User: How does this starting minibinder sit on its target, a DUF262 domain-containing protein from the Rhizobium/Agrobacterium group?

Starting design: YYFFDAETQEDRDFDTFLYQFKDKHGWNTNNPEDIVQLILNQGLYDRFKAGFYEYRAELARAAQ

Target: MTSWFSPMSFGKQVDGTIRSLYYRLKDFRDDPSYSGLSGEARNGEWIMGFAIPPFQREHVWTDEQAIAFVNSARRGLPLGTYTFNSTMGMSEAARVDENGKVSYFGDLWLLDGMQRLTALQRFLDDEFAVEGKLWSEVDKVDQKFFLGNVHFGGYETNLVDENEMRLIYDSMNFGGTPHQEHERALPGAKR

Reply: All structures and binding outcomes here are computed predictions, with no experimental measurement behind them. The binder's three helices gather hydrophobic side chains around target V141 and F145, while its N-terminal loop lies along target R19, Y23 and K26. Salt bridges border these surfaces, joining binder D11 to target K144, binder E33 to target R19, and binder K49 to target D139 and D142.

User: What do F14M and V36A do? Binder F14 touches target V141, K144 and F145, and V36 meets target F145 and N149.

Reply: The design ranks about the same, so the start remains the running best. M14 trades target F145 for K140, and A36 keeps only target F145. Both stay nonpolar, which may explain the tolerance.

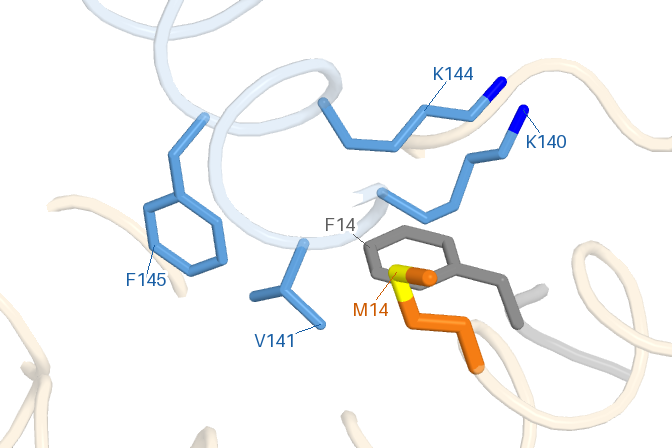
F14M is shown with the old side chain gray, the new one orange, and target K140, V141, K144 and F145 blue. The close-ups each come from a single predicted structure, whose polar contacts are dashed; the discussion ignores those that don't recur across predictions.

User: What about Y2Q, F14Y and E33M? Binder Y2 grazes target R19, F14 covers the hydrophobic patch, and E33 contacts target T17, R19 and G148.

Reply: This is expected to be a far weaker binder. Q2 and M33 make no lasting contact, and Y14 loses target F145. Methionine cannot replace E33's salt bridge or its hydrogen bond to target T17, which probably contributes.

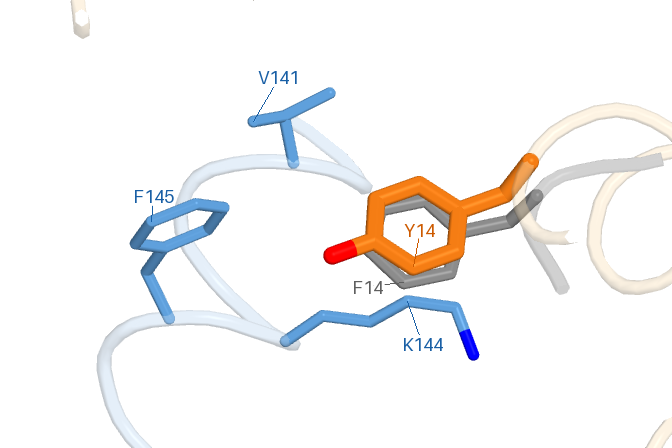
F14Y appears beside target V141, K144 and F145.

User: And E33K with Y45F? Binder E33 pairs with target R19, while Y45 rests on target V141 and F145 and hydrogen-bonds to D142.

Reply: The modelled interface deteriorates. K33 disengages, and F45 stays against the target but lacks the hydroxyl for the hydrogen bond. Either polar loss could matter.

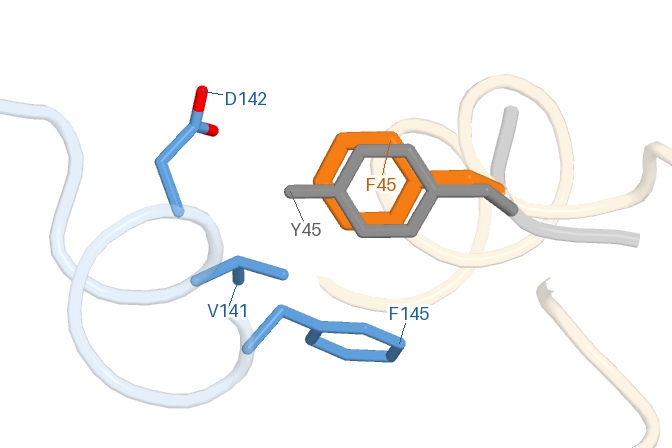
Y45F is drawn with target V141, D142 and F145.

User: How do F4I and I39Y fare? Binder F4 nestles among target Y22, Y23, K144 and L147, and I39 touches target F145.

Reply: They rank far worse, and the binder repositions. I4 only brushes target Y23 and D27, while Y39 still meets target F145. Removing one ring and adding another elsewhere may spoil the fit.

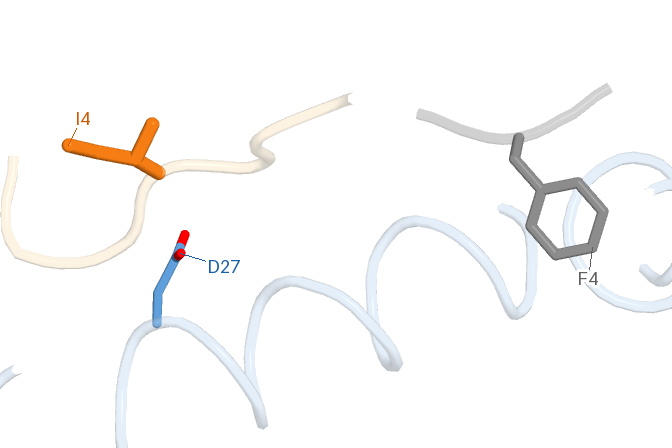
F4I is shown near target D27, with the old binder overlaid on the new pose.

User: What follows from F3A, F14Q and E33D? Binder F3 lies against target R19, K144 and G148, F14 against the hydrophobic patch, and E33 against target T17, R19 and G148.

Reply: The modelled interface deteriorates sharply. A3 retains only a backbone hydrogen bond to target Y23, Q14 loses target F145, and D33 scarcely reaches target R19. Aspartate may be too short despite keeping the charge, though the three effects cannot be separated.

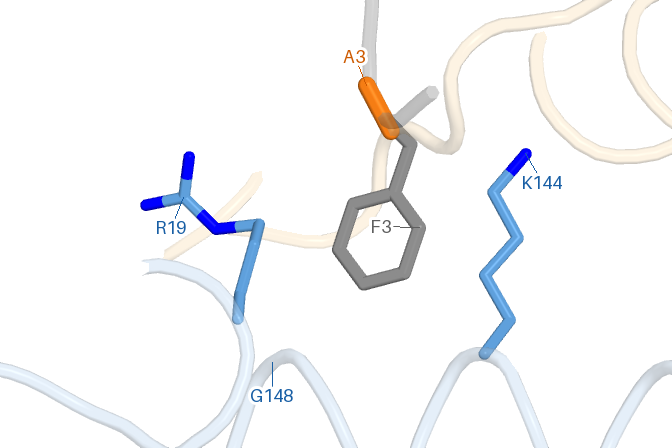
F3A appears with target R19, K144 and G148.

User: Consider D5M and E10Y. Binder D5 contacts target Y23 and forms a salt bridge with K26, and E10 touches target K140.

Reply: That design ranks worse. M5 keeps target Y23 but loses the salt bridge, while Y10 reaches target K140 and K144. Removing two acids near these lysines plausibly costs electrostatic attraction.

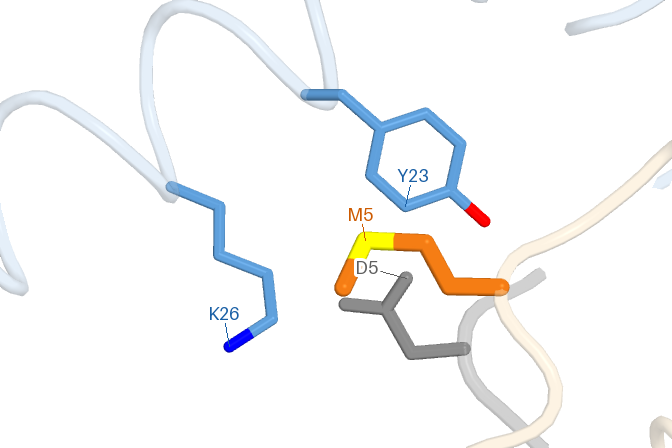
D5M is drawn beside target Y23 and K26.

User: What about F4E and K49Q? Binder F4 sits by target Y22, Y23, K144 and L147, and K49 bridges target D139 and D142.

Reply: The result is expected to be a much weaker binder. E4 merely skims target Y23, and Q49 replaces both salt bridges with hydrogen bonds. Lost aromatic packing and lost charge pairing may each contribute.

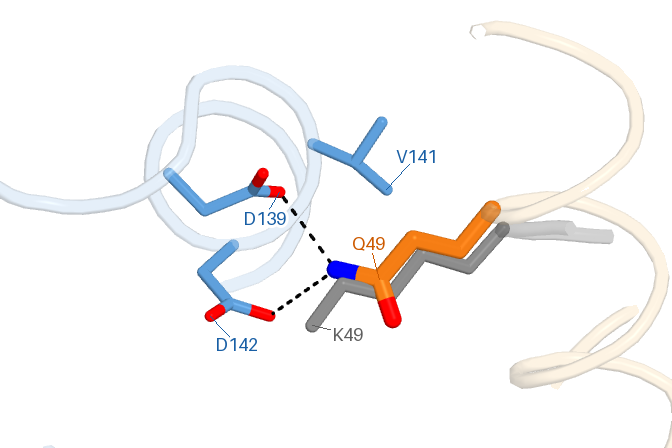
K49Q is shown with target D139, V141 and D142.

User: And F3Q, E10A and Y53Q? Binder F3 contacts target R19, Y23, K144 and G148, E10 meets target K140, and Y53 touches target V141 and hydrogen-bonds to D139.

Reply: Together they rank worse. A10 still touches target K140, but Q3 only grazes target R19 and Q53 disengages. Glutamine probably cannot cover the surfaces the rings do.

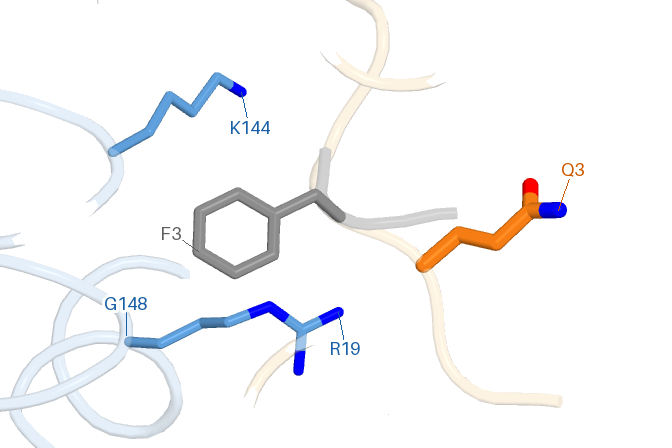
F3Q appears beside target R19, K144 and G148.

User: What happens with F4Y and F48M? Binder F4 touches target Y22, Y23, K144 and L147, and F48 covers target V141 and F145.

Reply: The modelled interface deteriorates, and the binder sits differently. Y4 makes only glancing contact with target R19, while M48 keeps both partners. The shift may be the cost, but neither substitution can be blamed alone.

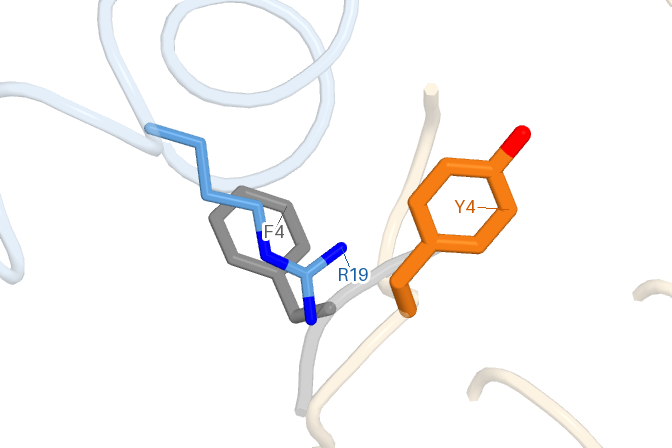
F4Y is drawn near target R19, with the old binder superimposed on the new pose.

User: How about L40I and F48H? Binder L40 meets target F145 and N149, and F48 meets target V141 and F145.

Reply: The ranking is essentially unchanged, and neither is carried forward. I40 preserves both contacts, while H48 keeps only target F145. A similar aliphatic group and another flat ring apparently suffice.

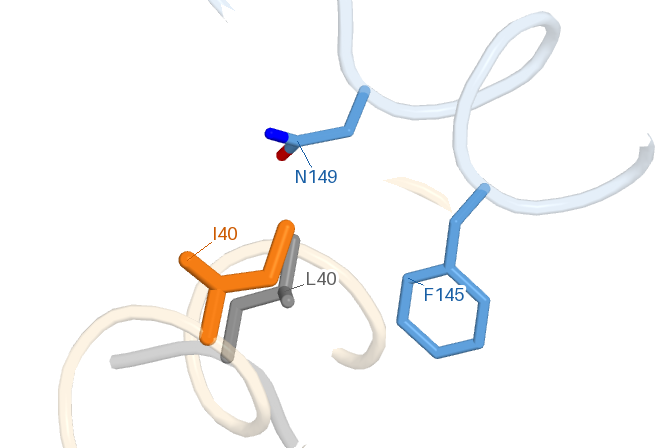
L40I is shown with target F145 and N149.

User: What do F14A and Y53F do? Binder F14 touches target V141, K144 and F145, and Y53 contacts target D139 and V141.

Reply: This design is expected to be a far weaker binder. Neither new residue holds a contact with the target. Alanine likely leaves a gap, and phenylalanine cannot supply the hydrogen bond to target D139.

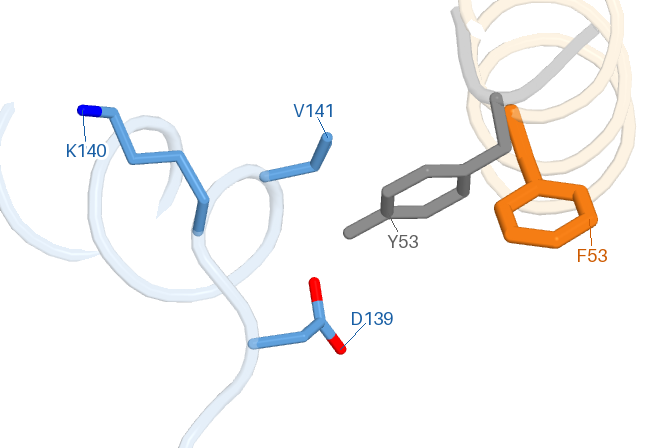
Y53F appears with target D139, K140 and V141.

User: And E7K with E33R? Binder E7 pairs with target K26, and E33 with target R19.

Reply: The pair ranks worse than the running best, which is still the start. Both salt bridges vanish, and neither new side chain engages the target. Positive charges presumably suit this basic region poorly.

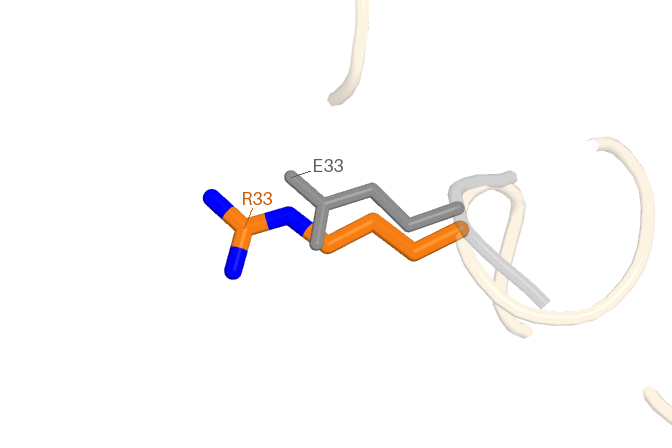
E33R is shown with the old binder overlaid on the new pose and no target residue near enough to draw.

User: What about F4Y with E7D? Binder F4 lies among target Y22, Y23, K144 and L147, and E7 pairs with target K26.

Reply: The modelled interface improves, making this the running best. D7 keeps the salt bridge, and Y4 exchanges its packing for a backbone hydrogen bond to target Y23. Binder D11 gains a salt bridge to target K140, which may help. Since F4Y ranks worse alongside F48M, tyrosine alone cannot take the credit.

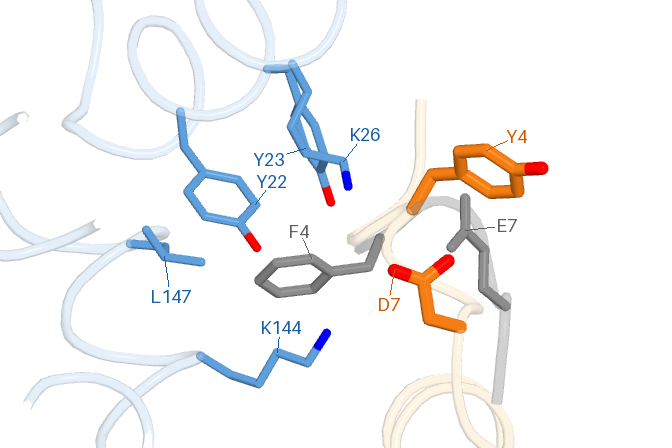
F4Y and E7D are drawn with target Y22, Y23, K26, K144 and L147.

User: On that background, what do D15N, L18F and D23E do? All three sit in the binder's first helix, without persistent target contacts.

Reply: This is expected to be a stronger binder, and it becomes the running best. The new residues also stay off the target. Binder D5 gains a salt bridge to target K144, while F14 loses target F145. An indirect effect on helix or loop placement is possible, but the contacts do not settle the cause.

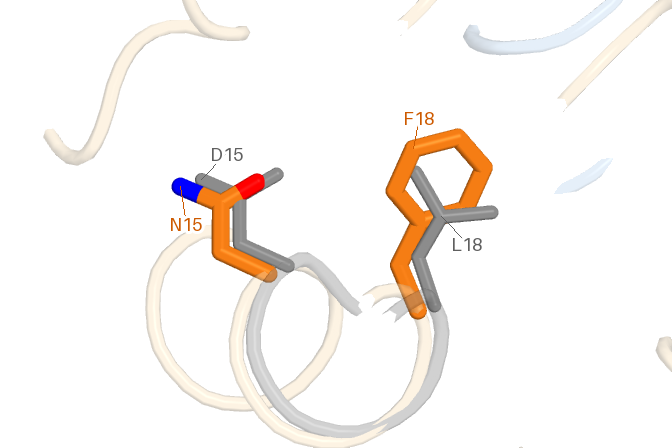
L18F and D15N are shown with no target residue close enough to draw.

User: How do Y4F and K24E fare? Binder Y4 now touches target R19 and K144 and hydrogen-bonds to the latter's backbone, while binder K24 has no regular target partner.

Reply: They rank about level with the running best, which stays in place. F4 lies against target R19, K144 and G148, and E24 remains off the interface. The tyrosine hydroxyl therefore seems dispensable here.

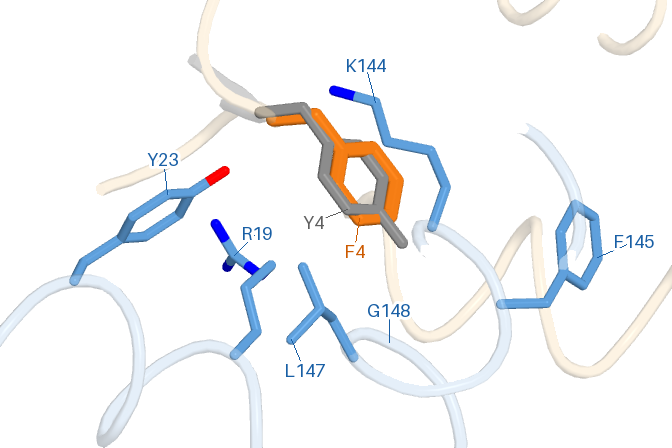
Y4F appears with target R19, Y23, K144, F145, L147 and G148.

User: And F3W, D5L and I39Q? Binder F3 makes a backbone hydrogen bond to target R19, D5 contacts target Y23 and K144, and I39 touches target F145.

Reply: The modelled interface deteriorates greatly, and the binder changes position. W3 and L5 lose hold of the target, and Q39 meets target N149 instead of F145. Binder Y1 also loses contacts, suggesting that the loop is dislodged.

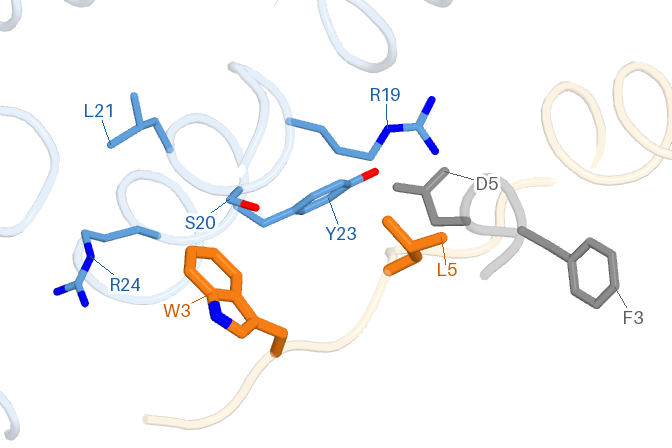
D5L and F3W are shown with target R19, S20, L21, Y23 and R24, the old binder overlaid on the new pose.

User: Which design is best overall?

Reply: The one carrying F4Y, E7D, D15N, L18F and D23E. It ranks far better than the start, and its interface is predicted with confidence.

Final design: YYFYDADTQEDRDFNTFFYQFKEKHGWNTNNPEDIVQLILNQGLYDRFKAGFYEYRAELARAAQ

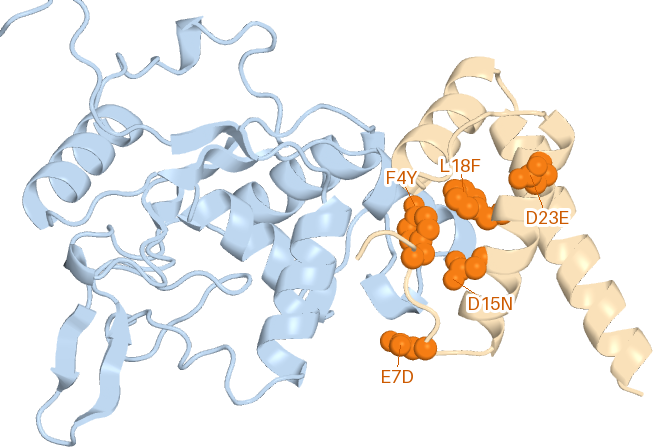
The final complex shows the target in pale blue and the binder in pale orange, with side chains that differ from the start as orange spheres.

User: What does this target want from a binder?

Reply: Substitutions always come in groups here, so preferences at single positions are inferences. The predictions favor a largely hydrophobic face over target V141 and F145, built from binder V36, I39, L40, Y45, F48, F52 and Y53, with phenylalanine or methionine at neighboring position 14. Binder A36, I40 and H48 appear tolerated.

Around that face, they favor complementary polar groups. Binder K49 and the hydroxyls of Y45 and Y53 meet target D139 and D142. Acids at binder positions 5, 7 and 11 meet target K26, K140 and K144, and glutamate at binder position 33 reaches target T17 and R19. In the binder's loop, which makes backbone hydrogen bonds to target R19 and Y23, they favor phenylalanine at 3 and either phenylalanine or tyrosine at 4.

The predictions argue against replacing binder F3, D5, E33, I39 or Y53, removing the ring at position 4, putting a small or polar residue at 14, or bringing positive charge toward target R19 and K26.